Biochemist: The surface our binder covers is made of a strand, the loop leading into it and the helices alongside. It belongs to a YraN family protein from Coriobacteriia, of which we may have just one domain.

Target: MADDLKTGDRMARAAMTTEPMAKKIAERYLASRGYEILARDWRCGGESVDIVAKDGDVAVLVDVAAGGGELGGEFAEVEAAADRLVRAAELFCDRFDIERGACRIDCLRFRLRDRDHATIRHYIGAGGVEPAC

Starting minibinder, 73 residues: RSASSSSLFMVTIYVSRDSNGRITTIDIRVEPIDGDDSEETRRRRLRLLFYAMLQLIPSVSDDDQRTFFFAFA

In silico complex, binder last:
């Protein structure tokens, strides 16, 4: 109980940057945009995906990350994350007999900015349209 | 309970969209009405940031900006 003010501030920032809290926020955000959540922490063939969702008829593999730091390099980080999920998307489509063109990769990035605001950025179709390996 | 200005907060949610109208960025800002920067006010600001991310985003459907006011007892 002692030091709750300082502890609360650190805990809130830690909670914002922890994987479970970021994923909870991501699920709520996606649901509010009309996505249907299909799976959490989906794993197959050594690959893992934070959230699998459906946007209408499109399956969406979502990579979730939170940070408390600078924005520099976020686009490059998002491209790298999307590249890592290409094989996961191939495995997902093969497993569920889905055309690859009906599967998309998105990235969600959460940040606390300054002491007075937070941002949620949604990179829809991150990494563009790429042929499967 | 006290009606001090440090107990009243404004939460503003700004929405950015791509050319297809899909949301790409949500910015959430929490400000105490009197501009106080005490530790209690910072803690309440953080609580409101999480609350907005978890509970208020669905209410920002058609507008590019939405403002909410909150009071702590």
């Amino acid at each position: 109980m002692a030091d709750d003010l300082k502890t609360g501030d650190r805990m809130a920032r830690a909670a914002m940057t922890t994987e479970p809290m970021a994923k909870k926020i991501a699920e709520r955000y996606l649901a509010s945009r009309g996505y249907e959540i299909l799976a959490r922490d989906w794993r197959c063939g050594g690959e893992s995906v934070d959230i699998v969702a459906k946007d209408g008829d499109v399956a969406v593999l979502v990579d979730v990350a939170a940070g408390g730091g600078e924005l520099g390099g976020e686009f490059a980080e998002v491209e790298a994350a999307a590249d890592r999920l290409v094989r996961a998307a191939e495995l997902f489509c093969d497993r569920f007999d889905i055309e690859r063109g009906a599967c998309r990769i998105d990235c969600l990035r959460f940040r606390l900015r300054d002491r007075d605001h937070a941002t949620i950025r949604h990179y829809i179709g991150a990494g563009g349209v790429e042929p499967a390996c | 309970r006290s009606a001090s200005s440090s107990s009243l907060f404004m939460v503003t949610i700004y929405v950015s969209r791509d050319s297809n109208g899909r949301i790409t960025t949500i910015d959430i800002r929490v400000e105490p009405i009197d501009g106080d920067d005490s530790e209690e006010t910072r803690r309440r600001r953080l609580r409101l940031l999480f609350y907005a991310m978890l509970q208020l985003i669905p209410s920002v459907s058609d507008d590019d900006q939405r403002t909410f006011f909150f009071a702590f007892a």

How do the two fit together?

Structural biologist: The binder's second strand pairs through its backbone with the target's Asp116, Ala118, Ile120 and His122. Its first helix lies against the target's helices, from Ala12 to Ser32. All structures and binding effects here are predictions, not experimental findings.

Biochemist: What does R29D do in the binder's second strand?

Structural biologist: Computed binding stays about level. The binder's Arg29 forms a salt bridge with the target's Asp116 and rests against His117, whereas aspartate hardly reaches either. The binder's Asp27 gains a hydrogen bond to that histidine, which may compensate. We keep the starting design as the parent sequence.

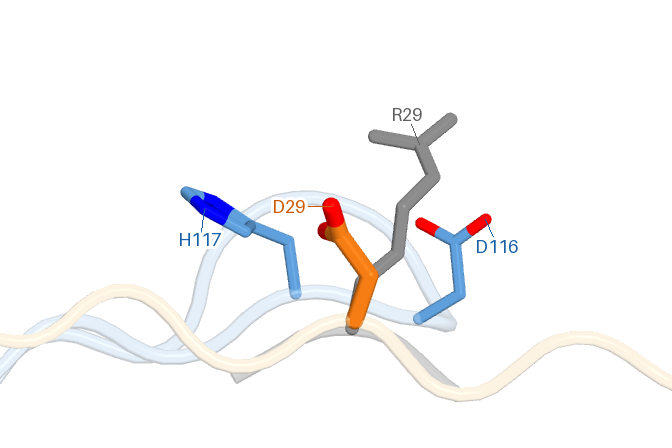
R29D beside the target's Asp116 and His117, with the old side chain gray, the new one orange and target residues blue. In every panel, a dashed line is a polar contact in that particular model; only those that persist from model to model count as bonds in the text.

Biochemist: And R29I, together with L46A in the first helix?

Structural biologist: The modelled interface deteriorates. Isoleucine lies against the target's Thr119, giving up arginine's salt bridge and histidine contact. Alanine loses leucine's contact with the target's Ala12 and only grazes Arg115. Either loss could matter, and neither edit is kept.

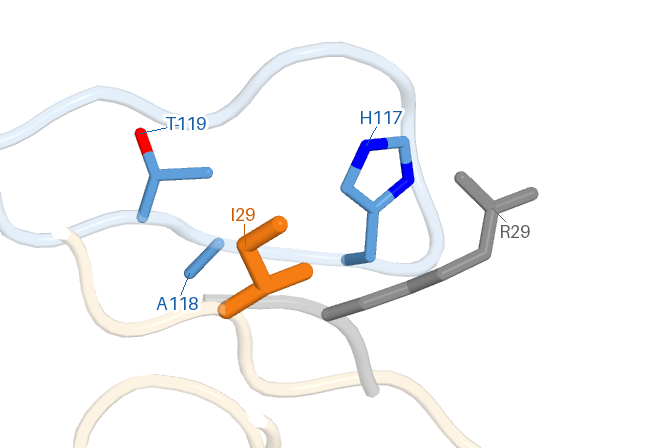
R29I with the target's His117, Ala118 and Thr119, the old binder superimposed on the new pose.

Biochemist: What about E31R in the strand with R42D in the helix?

Structural biologist: This design is predicted to strengthen binding. Binder position 31 has no lasting target contact before or after. Arg42 has none either, but Asp42 forms a salt bridge with the target's Arg115, as does the binder's Asp37. The binder's Asp27 also hydrogen-bonds to the target's His117. Acidic partners plausibly suit Arg115, even though the binder's Arg45 now sits near it, but the credit belongs to the pair of edits. Both enter the parent sequence.

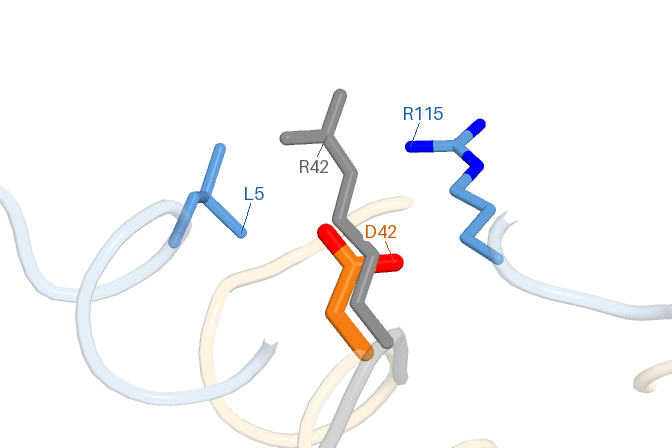
R42D with the target's Leu5 and Arg115.

Biochemist: How does D18V in a loop fare with T25Q in the strand?

Structural biologist: Computed binding barely moves. Valine loses aspartate's faint contact with the target's Ile124. Glutamine lies against the target's Arg121, as threonine does, and adds a hydrogen bond to it. The binder's Arg17 also comes near that arginine, perhaps offsetting the gain. The parent sequence stands.

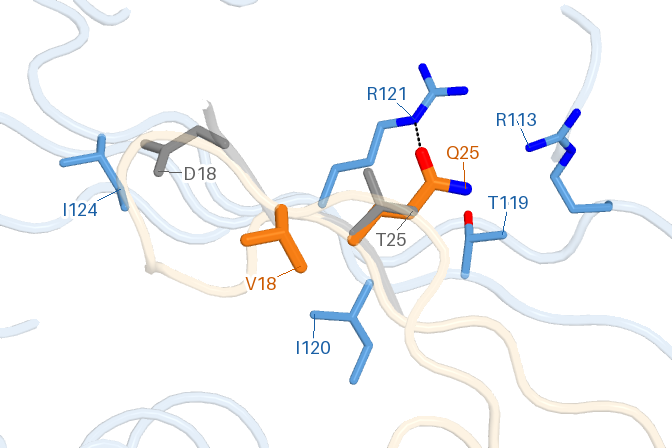
T25Q and D18V with the target's Arg113, Thr119, Ile120, Arg121 and Ile124.

Biochemist: And T25K alone?

Structural biologist: Computed binding goes down sharply, so it is dropped. Lysine contacts the target's Arg121 and Tyr123, putting a positive charge by the arginine where threonine and glutamine are neutral. Repulsion is a plausible cause. The strand pairing also slips by two residues: the binder's Thr24 now pairs with the target's Ile124 instead of His122, and the binder's Ile26 with His122.

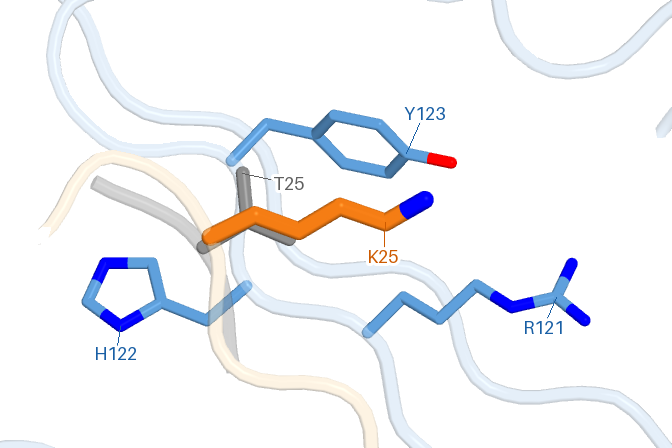
T25K with the target's Arg121, His122 and Tyr123, the old binder superimposed on the new pose.

Biochemist: What happens with I28M, further along the strand?

Structural biologist: The modelled interface is much the same. Methionine keeps isoleucine's backbone hydrogen bond to the target's Ala118 and adds packing against Ala118, Thr119 and Ile120. Meanwhile the binder's Asp37 loses its salt bridge to the target's Arg115. With no net gain, Ile28 stays.

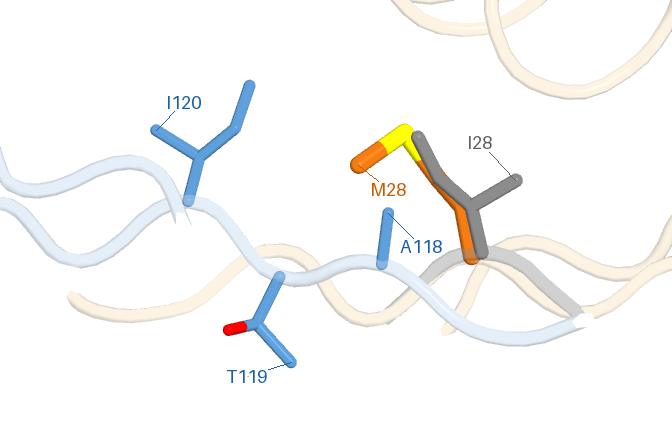
I28M with the target's Ala118, Thr119 and Ile120.

Biochemist: What about D27T with R29H, both in that strand?

Structural biologist: The pair is computed to be roughly neutral. Threonine trades aspartate's hydrogen bond to the target's His117 for contact with Thr119. Histidine preserves arginine's packing on His117 and also touches Asp116. These look like even exchanges, and neither is carried forward.

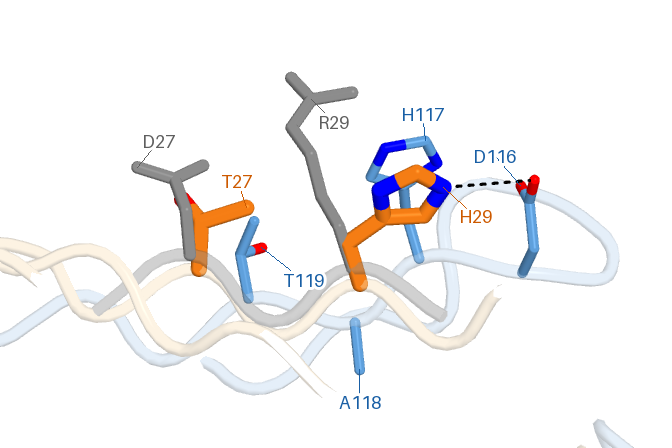
D27T and R29H with the target's Asp116, His117, Ala118 and Thr119.

Biochemist: And D42L with L54Y, in the helix?

Structural biologist: Little change in binding is predicted. Leu42 lies against the target's Arg115 in place of the salt bridge, so that bridge appears dispensable in this combination. Tyr54 keeps leucine's contacts with the target's Ile25 and Arg28, including the backbone hydrogen bond to Arg28, but loses Met21 and Lys24. The parent sequence is unchanged.

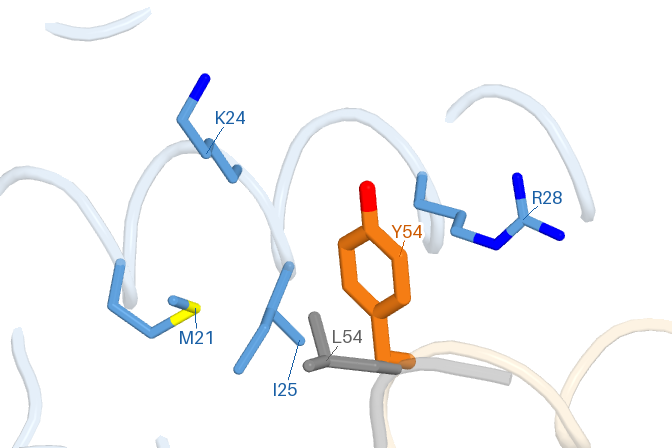
L54Y with the target's Met21, Lys24, Ile25 and Arg28.

Biochemist: What does L49H do, in the same helix?

Structural biologist: Computed binding goes up. Leucine touches the target's Asp116 and His117. Histidine keeps those contacts, adds Leu112 and Ala118, and hydrogen-bonds to the backbone of Arg115. The binder's Arg45 also gains a salt bridge with the target's Asp116. A ring that can both pack and hydrogen-bond seems to suit this partly polar corner. His49 joins the parent sequence.

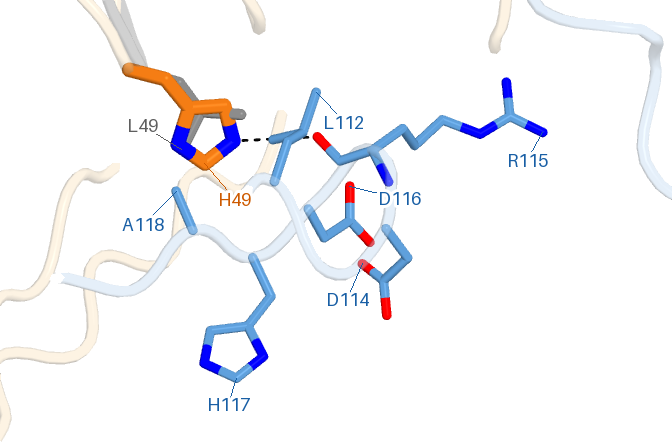
L49H with the target's Leu112, Asp114, Arg115, Asp116, His117 and Ala118.

Biochemist: How does R29D behave in this parent sequence?

Structural biologist: Here it is predicted to weaken binding greatly, and is discarded. Arginine's contact with the target's His117 gives way to aspartate against Thr119, and the strand slips as it does with T25K. The starting design tolerates the same edit, so its effect depends on the surrounding sequence. The contacts do not reveal why.

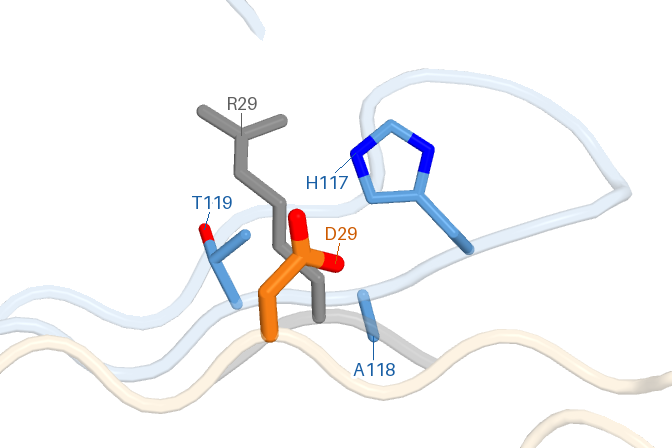
R29D with the target's His117, Ala118 and Thr119, the old binder superimposed on the new pose.

Biochemist: And P32L, also in the strand?

Structural biologist: The modelled interface deteriorates badly. Proline has no persistent target contact, while leucine touches the target's Asp116 and forms a backbone hydrogen bond with it, in the slipped pairing. Proline lacks a backbone NH, so it may help fix the register by discouraging that alternative. Pro32 stays.

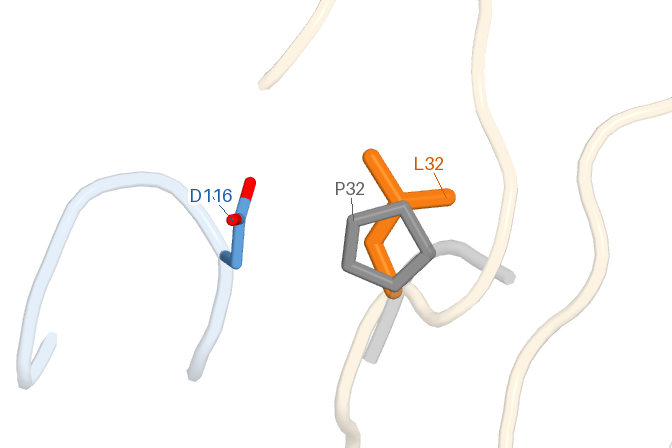
P32L with the target's Asp116, the old binder superimposed on the new pose.

Biochemist: What about V30A in the strand, with H49L in the helix?

Structural biologist: That design is computed to be unfavorable, and we leave it. Alanine retains valine's backbone hydrogen bond to the target's Asp116. Leucine loses histidine's contacts with the target's Leu112 and His117 and its bond to the Arg115 backbone. The binder's Arg45 also loses its salt bridge. This fits the earlier gain from histidine, although V30A may contribute.

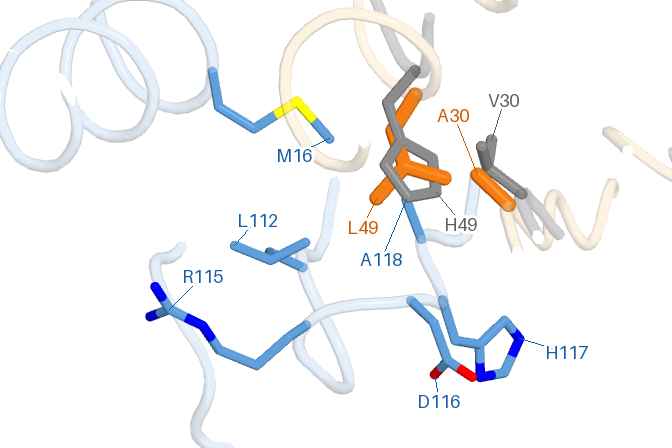
H49L and V30A with the target's Met16, Leu112, Arg115, Asp116, His117 and Ala118.

Biochemist: How does E39K fare in the helix?

Structural biologist: Computed binding goes down steeply. In the parent sequence glutamate has no stable target contact. Lysine just brushes the target's Arg115, and the strand slips. Extra positive charge near that arginine may be unwelcome, but so slight a contact hardly explains the drop. Glu39 remains.

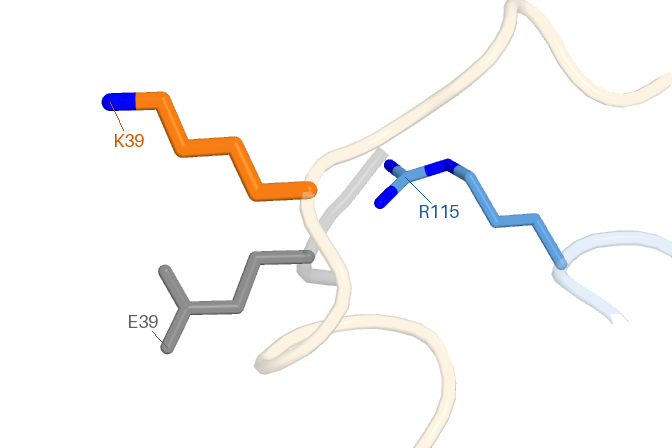
E39K with the target's Arg115, the old binder superimposed on the new pose.

Biochemist: And L54V, further along the helix?

Structural biologist: It is computed to be strongly unfavorable. Valine still touches the target's Ile25 and Arg28, but the backbone hydrogen bond to Arg28 disappears and the pose shifts. Leucine and tyrosine both keep that bond. Valine is shorter and beta-branched, which suits helices poorly, so it may seat this one less well. We keep Leu54.

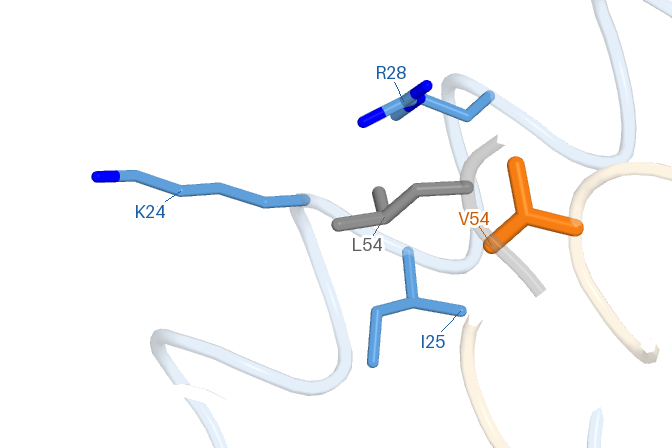
L54V with the target's Lys24, Ile25 and Arg28, the old binder superimposed on the new pose.

Biochemist: What does F50Y do in that helix?

Structural biologist: Computed binding is essentially unchanged. Phenylalanine rests on the target's Ala12, Ala15 and Met16, while tyrosine meets Met21 and Ile25 instead. One hydrophobic patch seems to stand in for the other, and Phe50 is retained.

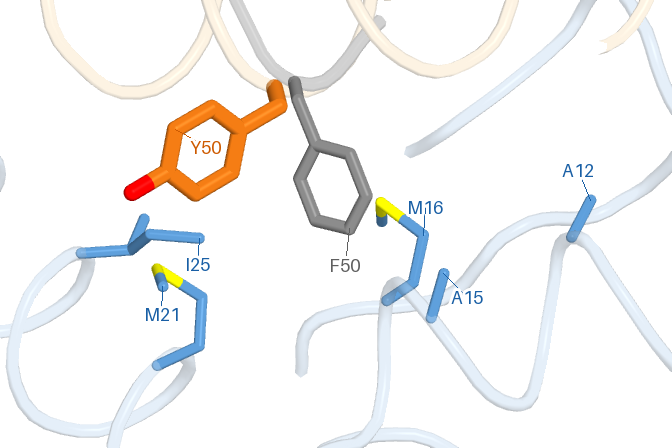
F50Y with the target's Ala12, Ala15, Met16, Met21 and Ile25.

Biochemist: And I57T, in the helix too?

Structural biologist: Predicted binding weakens a great deal, so the edit is not kept. Isoleucine lies against the target's Tyr29 and Ile120, spanning helix and strand. The smaller, polar threonine only skims Ser32, and the pose shifts. Losing that hydrophobic anchor is a likely reason.

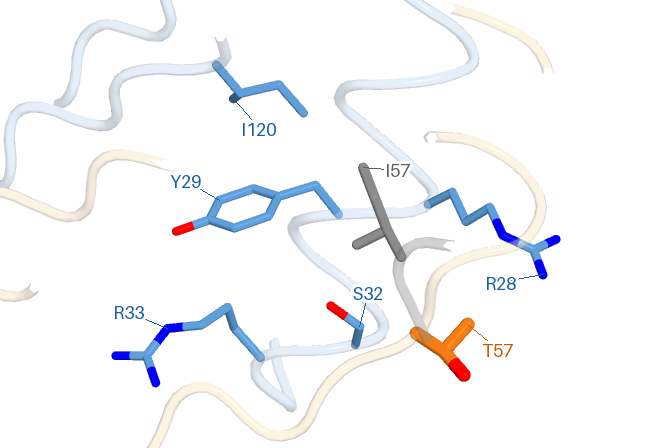
I57T with the target's Arg28, Tyr29, Ser32, Arg33 and Ile120, the old binder superimposed on the new pose.

Biochemist: Which design comes out best overall?

Structural biologist: The one carrying E31R, R42D and L49H. Its computed binding is far above the starting design's, and its interface is confidently predicted.

Final sequence: RSASSSSLFMVTIYVSRDSNGRITTIDIRVRPIDGDDSEETDRRRLRLHFYAMLQLIPSVSDDDQRTFFFAFA

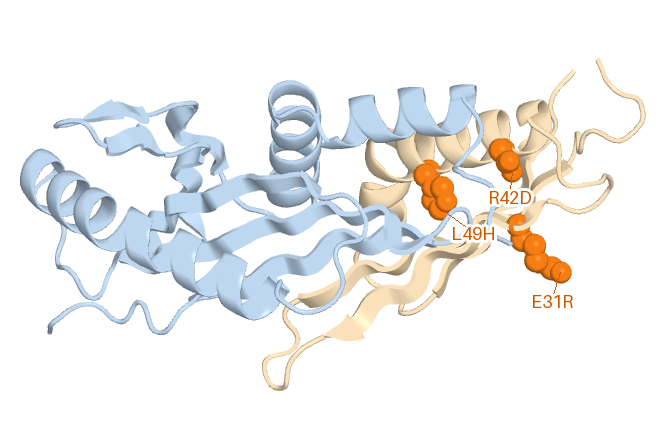
The final complex, with the target pale blue, the binder pale orange and side chains that differ from the start as orange spheres.

Biochemist: So what does this target want from a binder?

Structural biologist: The predictions favor a strand held in register, with binder positions 24, 26, 28 and 30 pairing with the target's His122, Ile120, Ala118 and Asp116. Every large predicted loss comes with a shifted pose. Along that strand they favor a neutral residue at 25, facing the target's Arg121, a side chain at 29 that lies against His117, and proline at 32.

On the binder's helix, they favor histidine at 49, reaching the backbone of the target's Arg115, with Arg45 bridging to Asp116. Aspartate at 42 complements Arg115, though it does not appear essential. The hydrophobic face does well in the models with an aromatic ring at 50, leucine or tyrosine at 54, and isoleucine at 57 against the target's Tyr29 and Ile120.

They argue against lysine at binder positions 25 or 39, valine at 54, threonine at 57, leucine in place of Pro32 and, in the improved sequence, aspartate at 29.